# Shaping a nanobody against a DUF2513 protein

A tryptophan projects from a strand of the target, a DUF2513 domain-containing protein from Bacteroidota, beside a helix rich in polar side chains. This site is the setting for a ranked series of nanobody variants. All structures and outcomes here come from a structural model, so they are plausible predictions that no experiment has checked.

Target sequence: MQFITDDLQQRWWTLEAQLVERFGKKPDLEAILFLIGLQETGFIQEKISKEQKQDLMHVAVCTVLAQSGYYAVEGKDGDGWPHFRQLKELPVMPLPDQENFIKDHVLLYFQQSELPKE

Starting nanobody: EVQLVESGGGLVQPGGSLRLSCAASGFTISDYPMSWVRQAPGKGLEWIGRIPGKVYIYYNPSLQSLVTISRDNSKNTLYLQMNSLRAEDTATYYCARTDIYGLYYEYWGQGTTVTVSS

The two are predicted to dock like this:
């Protein structure tokens, strides 16, 4: 759990560089999670509402944290939206560490997945 | 300044219904997952439910048949509809906002008190 090091920063910059190659600009963490959500749902729409963006962010966060057992994926509905069940409480951590906690799980996600097309 | 102000509490008879409101200021409510939590006198906090976006709404299973969470983005307001109220539903009701990733509660309202009594 204590992976917040220079190594995390270097791995994060490597991911950013790969995403710049695909998308032409550097995405922030919110954008990366949004892309994960799109990939996991197959959701395709020309315009996405703020509420739809939050649903996609939710999918992304639950998906990446499932890798460490915080959530279980319990199938998908007919529109491709996965169902989640929380399995354990998140660790208590200072605010600066919370973003790095998510980044570490995003990095784990991309170790086992191809980068999203868009 | 982020603020959450609950209202709509009061005295209600058993079997009655009540709708609570949570007026948000300092942020756009559709940008963040939102939750309702209650605390009965002398008891700990009890989670009621959470609404990350449009598709996902999660409820405490013991309350699911009695409550409905919704939001009105044009009024920047979160709602809790409660039906078939019982004496054990007497509590102070709070709304809460998480961070944008939905991991931790960052802001709490001051609460509105509901008393269910004959």
């Amino acid at each position: 759990m204590q992976f917040i090091t220079d190594d995390l920063q270097q791995r994060w910059w490597t991911l950013e560089a790969q995403l710049v190659e695909r998308f032409g600009k550097k995405p922030d963490l919110e954008a990366i999670l949004f892309l994960i959500g799109l990939q996991e749902t197959g959701f395709i729409q020309e315009k996405i509402s703020k509420e739809q963006k939050q649903d996609l962010m939710h999918v992304a966060v639950c998906t990446v944290l499932a890798q460490s057992g915080y959530y279980a994926v319990e199938g998908k509905d007919g529109d491709g939206w996965p169902h989640f069940r929380q399995l354990k409480e998140l660790p208590v951590m200072p605010l600066p560490d919370q973003e790095n906690f998510i980044k570490d799980h995003v990095l784990l996600y991309f170790q086992q997945s191809e980068l999203p097309k868009e | 300044e982020v603020q959450l102000v609950e209202s709509g509490g009061g005295l209600v008879q058993p079997g009655g219904s009540l709708r609570l409101s949570c007026a948000a200021s300092g942020f756009t409510i559709s940008d963040y997952p939102m939750s309702w939590v209650r605390q009965a006198p002398g008891k700990g906090l009890e989670w009621i439910g959470r609404i990350p976006g449009k598709v996902y709404i999660y409820y405490n299973p013991s309350l699911q048949s009695l409550v409905t969470i919704s939001r009105d983005n044009s009024k920047n307001t979160l709602y809790l509809q409660m039906n078939s109220l019982r004496a054990e539903d007497t509590a102070t009701y709070y709304c809460a906002r998480t961070d944008i990733y939905g991991l931790y509660y960052e802001y709490w309202g001051q609460g509105t008190t509901v008393t269910v009594s004959s």

Numbering runs sequentially along each chain and follows no antibody scheme. The binder's CDR2 loop lies against target Asp55, His58 and Trp81, while its CDR3 loop reaches a patch that includes target Leu29, Leu90 and Ile102. Each design is made from, and compared with, the best so far, called the parent.

## The CDR2 and CDR3 faces

Binder Pro52, in CDR2, rests against target His58. What does Pro52Ile do?

Prediction: The design scores above the start and becomes the parent. Ile52 keeps the His58 contact and adds Gln54 on the same target helix. A branched hydrocarbon side chain may cover this surface better than proline's compact ring.

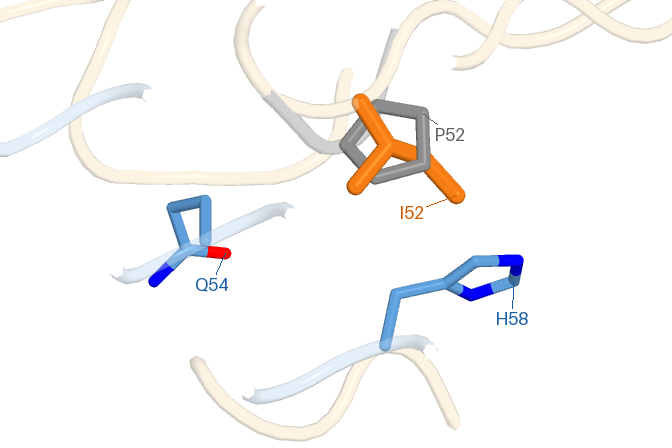
Pro52Ile beside target Gln54 and His58, with the old side chain gray, the new one orange and target residues blue. These views use one predicted model apiece and draw its polar contacts as dashes; a bond that most other predictions lack is treated as absent in the text.

Binder Tyr56, also in CDR2, touches target Asp55, His58, Val59, Trp81 and Pro82, and hydrogen-bonds to the Pro82 backbone. How does Tyr56Asn fare?

Prediction: Predicted affinity falls sharply. Asn56 hydrogen-bonds to target Asp55 and His83 and still meets His58, but leaves Val59, Trp81 and Pro82. The new polar bonds apparently cannot replace the lost packing.

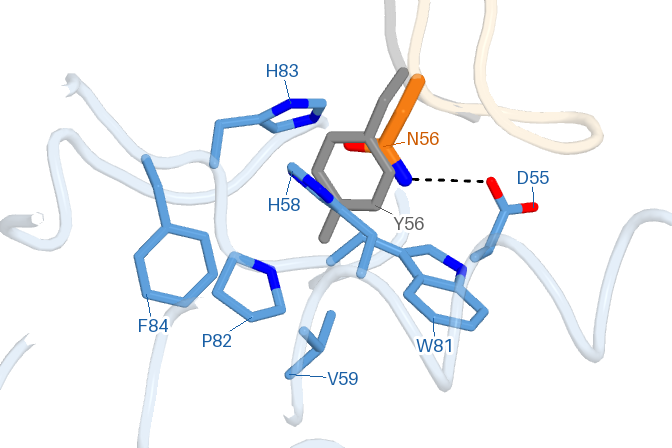
Tyr56Asn among target Asp55, His58, Trp81, Pro82 and His83.

In CDR3, binder Leu103 sits against target Leu90 and Ile102. What follows from Leu103Asp?

Prediction: The design scores far below the parent, and no reliable bound arrangement emerges. A likely cause is the cost of taking a charged group out of water and placing it among hydrocarbon side chains.

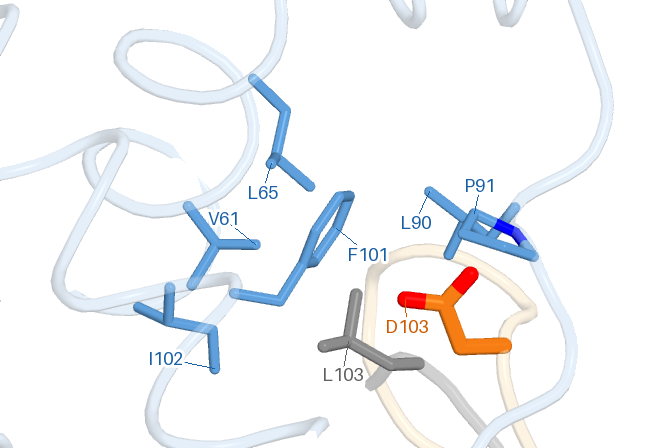
Leu103Asp laid onto the parent's pose, near target Val61, Leu65, Leu90 and Ile102.

Binder Val55, in CDR2, touches target Asp55 and Trp81, and its backbone hydrogen-bonds to that aspartate. What is the effect of Val55Leu?

Prediction: Predicted affinity holds about steady, and the parent stays. Leu55 makes the same contacts, so the extra carbon seems to add little.

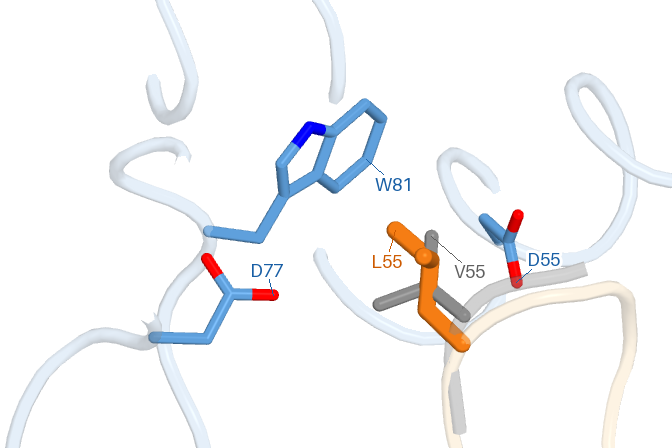
Val55Leu beside target Asp55, Asp77 and Trp81.

Binder Tyr105, in CDR3, has no lasting contact with the target. What happens with Tyr105Glu?

Prediction: Predicted affinity rises, and the new parent carries Ile52 and Glu105. The glutamate finds no steady partner either, so its own contacts do not explain the gain. The effect may be indirect: binder Tyr101 trades target Met57 and Val61 for packing and a hydrogen bond with Glu99, while binder Leu103 picks up Val61.

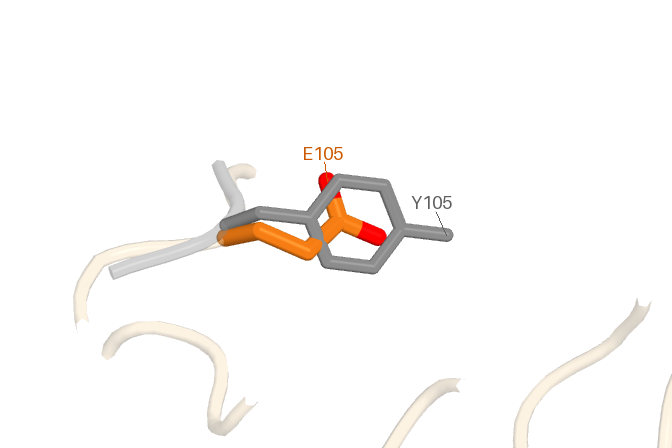
Tyr105Glu, with no target residue close enough to be drawn.

Binder Tyr56 spans the target's helix at His58 and its strand at Trp81. How does Tyr56Lys compare?

Prediction: This design is predicted to bind much more weakly. Lys56 forms a salt bridge with target Asp77 but, of the old partners, keeps only Asp55. The backbones of binder Lys54 and Val55 also lose their hydrogen bonds to target Asp55. A flexible, charged chain probably seats the loop less well than the ring does.

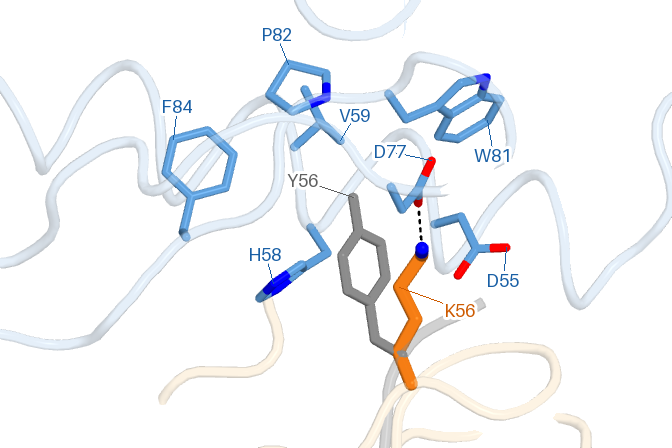
Tyr56Lys among target Asp55, His58, Asp77 and Trp81.

Binder Tyr101, in CDR3, contacts target Leu29, Leu33 and Ile102 and hydrogen-bonds to Glu99. What does Tyr101Ser bring?

Prediction: It scores below the parent. Ser101 only grazes target Val61, and binder Tyr104 loses its hold on target Leu90 and Pro91. Serine retains a hydroxyl but seems too short to reach the glutamate or cover the hydrophobic patch.

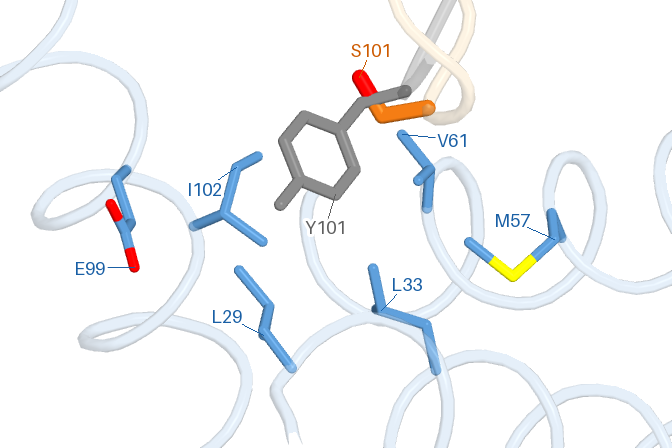
Tyr101Ser with target Leu29, Leu33, Val61, Glu99 and Ile102.

## CDR2 along the polar helix

The backbone of binder Gly53 hydrogen-bonds to target Gln54, while binder Tyr56 lies against target His58 and Trp81. What comes of pairing Gly53Leu with Tyr56Lys?

Prediction: Predicted affinity falls steeply, and the binder cannot be placed with confidence. Tyr56Lys is already very costly alone, so the pair says little about leucine at position 53.

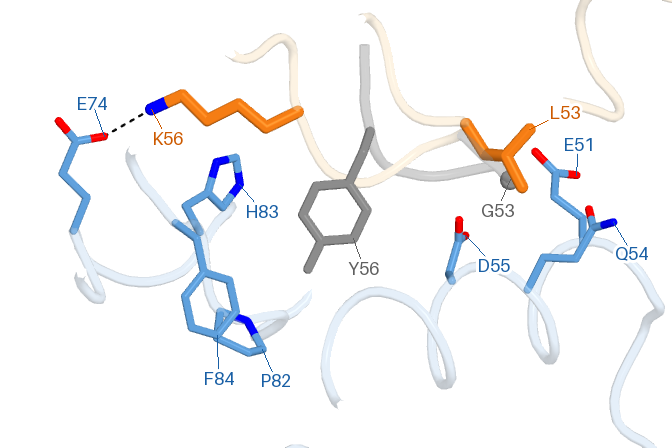
Gly53Leu and Tyr56Lys near target Glu51, Gln54, Asp55 and His83.

Binder Lys54 bonds through its backbone to target Asp55, which binder Tyr56 also touches. How do Lys54Glu and Tyr56Leu do together?

Prediction: The design scores about level with the parent, and neither mutation is kept. Glu54 retains the backbone bond and adds hydrogen bonds with target Glu51 and Gln52. Leu56 nestles against target Asp55, Trp81 and His83, without the bond to Pro82. Leucine may preserve enough packing, or Glu54 may offset a loss; the two effects cannot be separated.

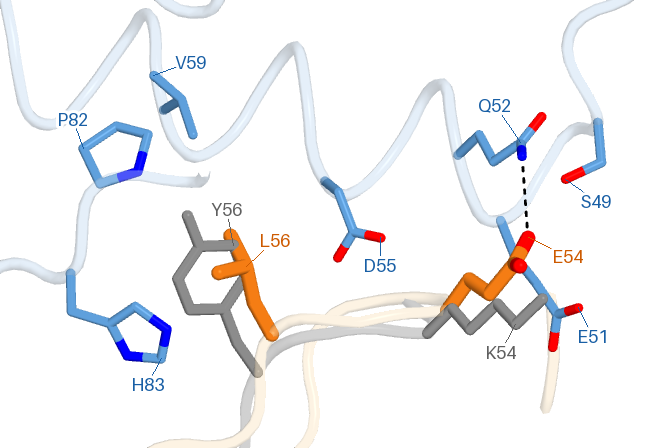
Lys54Glu and Tyr56Leu with target Glu51, Gln52, Asp55 and His83.

Binder Ile52 leans on target Gln54 and His58, and binder Gly53 bonds to that glutamine. What is the result of Ile52Gln with Gly53Lys?

Prediction: The pair scores far below the parent and yields no trustworthy pose. Lost hydrophobic packing at 52 and crowding at 53 are both possible, but neither mutation can be singled out.

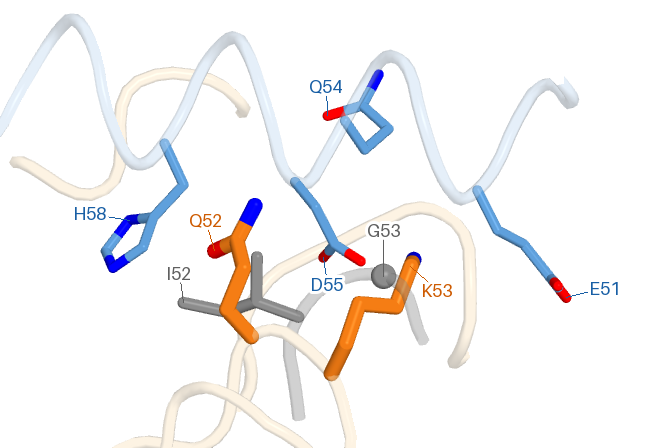
Ile52Gln and Gly53Lys beside target Glu51, Gln54, Asp55 and His58.

Binder Tyr58 both touches and hydrogen-bonds to target His58. Where does Tyr58Asp rank?

Prediction: Predicted affinity is essentially unchanged, and the parent keeps its tyrosine. Asp58 scarcely reaches the histidine, but the backbones of binder Gly53 and Tyr56 gain hydrogen bonds to target Asp55. These may compensate, or the ring may contribute little in this parent.

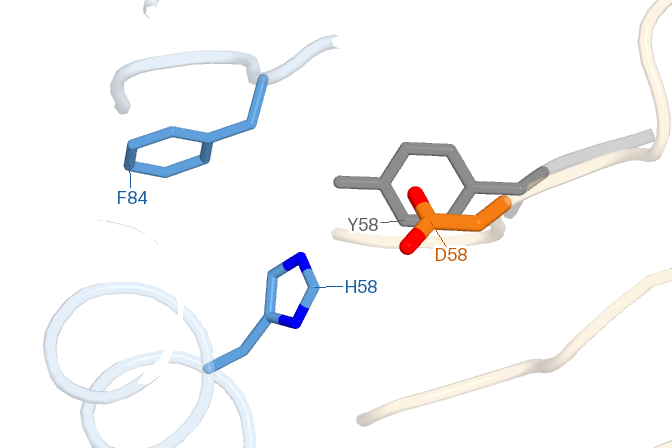
Tyr58Asp next to target His58 and Phe84.

## Across the hydrophobic patch, helix and strand

Binder Leu103 now contacts target Val61, Leu65, Leu90 and Ile102. What does Leu103Val change?

Prediction: The design roughly ties with the parent, which is retained. Val103 keeps only target Leu90, while CDR2 gains contacts with target Glu51, Asp55 and Phe84. Set beside the aspartate result, this suggests that nonpolar character matters more here than reach.

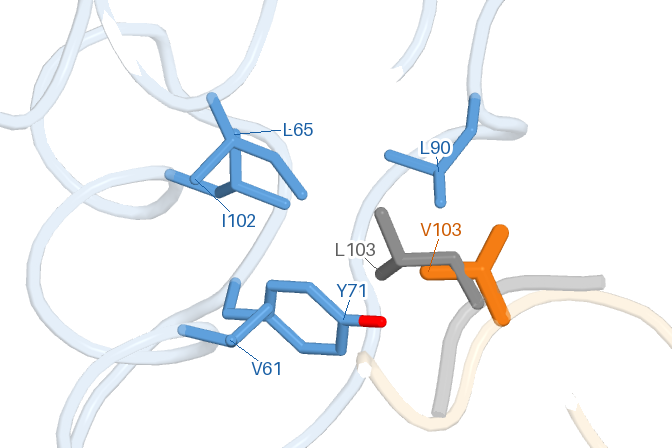
Leu103Val among target Val61, Leu65, Leu90 and Ile102.

Binder Gly53 meets target Gln54 through a backbone hydrogen bond. What happens with Gly53Asn?

Prediction: The nanobody is predicted to bind far more weakly. Asn53 touches target Glu51 and hydrogen-bonds to Asp55, but backbone bonds vanish from binder Asp31 to target Gln54 and from binder Lys54 to target Asp55. Making room for asparagine probably shifts the neighboring loops, at a greater cost than its new contacts repay.

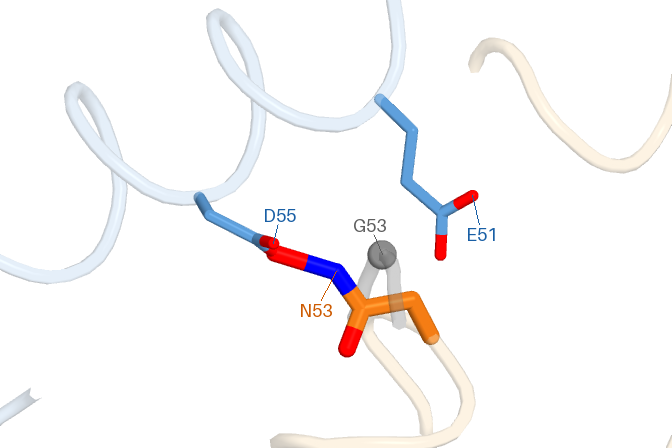
Gly53Asn near target Glu51 and Asp55, with the parent laid onto the new pose.

With binder Gly53 at target Gln54, and binder Tyr56 reaching from target Asp55 to Pro82, how do Gly53Ala and Tyr56His fare together?

Prediction: The design is predicted to bind more tightly, and both mutations pass into the parent. Ala53 fits against target Glu51 and Gln54. His56 keeps the packing on target Asp55, His58 and Trp81 and the bond to the Pro82 backbone, while adding His83 and hydrogen bonds to Asp55. A methyl group may fit where larger groups do not, and histidine combines a flat ring with polar nitrogens. Neither is tried alone, so the credit belongs to the pair.

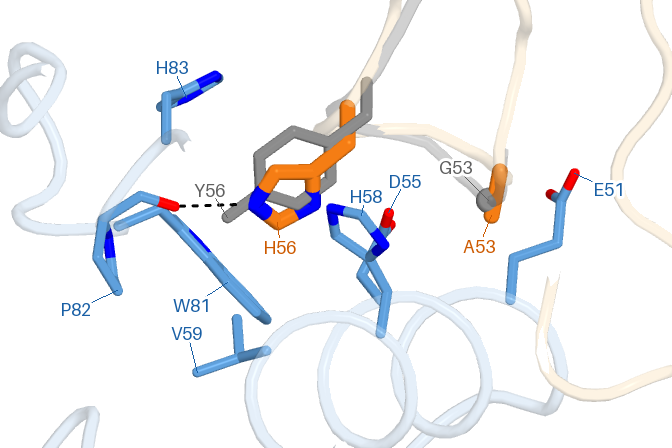
Gly53Ala and Tyr56His with target Glu51, Asp55, His58, Trp81, Pro82 and His83.

Binder Asp99, in CDR3, lightly brushes target Gln98. What does Asp99Arg do?

Prediction: Predicted affinity falls a long way. Arg99 has no stable target contact, binder Tyr101 loses its bond to target Glu99, and binder Leu103 leaves target Leu90. Direct contacts at position 99 do not explain so large a drop; the longer, oppositely charged side chain may reshape CDR3.

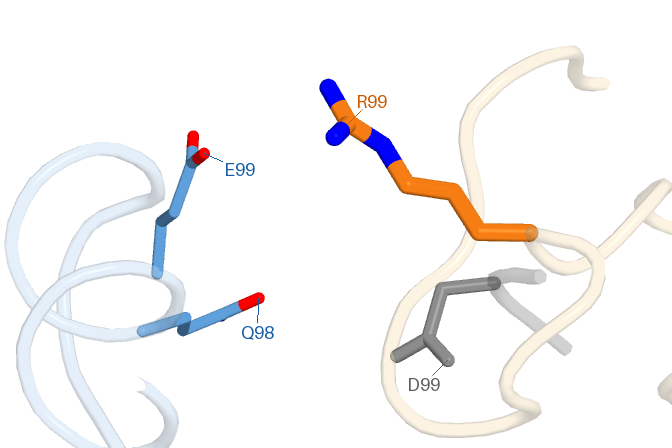
Asp99Arg near target Gln98 and Glu99.

Binder Tyr58 now lies against target His58 and Phe84, hydrogen-bonding to the histidine and to the Phe84 backbone. How does Tyr58Trp compare?

Prediction: It scores far below the parent, and its position on the target is uncertain. Since the small aspartate is tolerated in an earlier parent, tryptophan's bulk seems a likelier cause than the missing hydroxyl, though the bond to target Phe84 may now matter too.

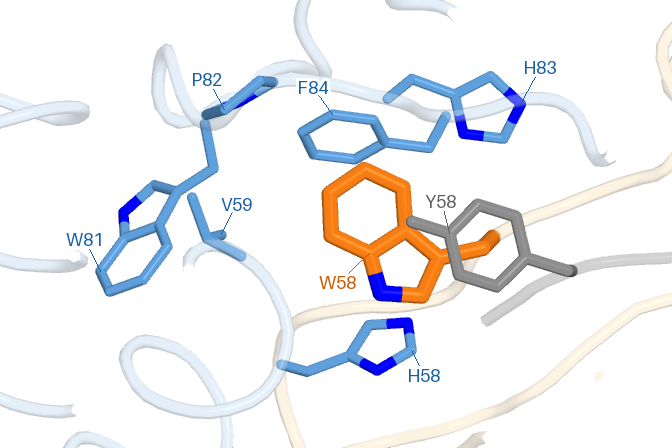
Tyr58Trp among target His58, Trp81, His83 and Phe84.

## The whole interface

The best design of the series carries Pro52Ile, Gly53Ala, Tyr56His and Tyr105Glu. It scores far above the start, and its interface is predicted with confidence.

Final nanobody: EVQLVESGGGLVQPGGSLRLSCAASGFTISDYPMSWVRQAPGKGLEWIGRIIAKVHIYYNPSLQSLVTISRDNSKNTLYLQMNSLRAEDTATYYCARTDIYGLYEEYWGQGTTVTVSS

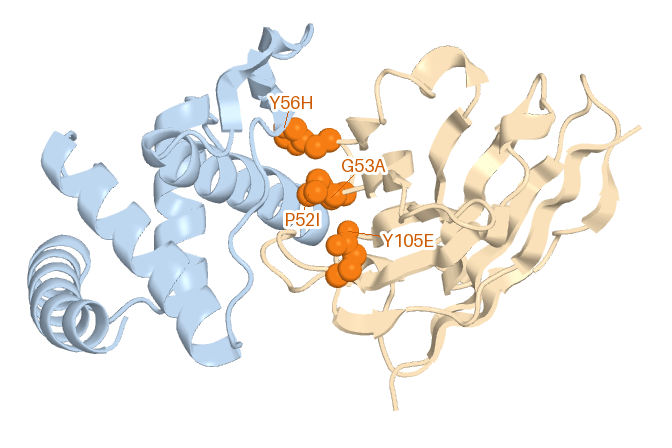
The final complex, with the target pale blue, the binder pale orange and side chains that differ from the start as orange spheres.

The predictions favor a CDR2 whose backbone stays hydrogen-bonded to target Asp55, with isoleucine at binder position 52 and a very small residue at 53. Position 56 does best with a side chain that packs against target Trp81: tyrosine serves, as does leucine alongside Glu54, and histidine paired with Ala53 ranks highest. Around this loop, binder Asp31 and Arg71 form salt bridges with target Lys50 and Glu51, respectively, though no design tests them.

In CDR3, the predictions favor tyrosine at 101, covering target Leu29 and Leu33 while reaching Glu99, and nonpolar leucine or valine at 103. Residues with little direct contact also count: aspartate is preferred over arginine at binder position 99, and glutamate over tyrosine at 105.

The binder choices to avoid, by the same predictions, are asparagine and probably other large residues at 53, asparagine or lysine at 56, tryptophan at 58, serine at 101 and aspartate at 103. At this site, a new hydrogen bond or salt bridge appears a poor trade for lost packing or a displaced loop.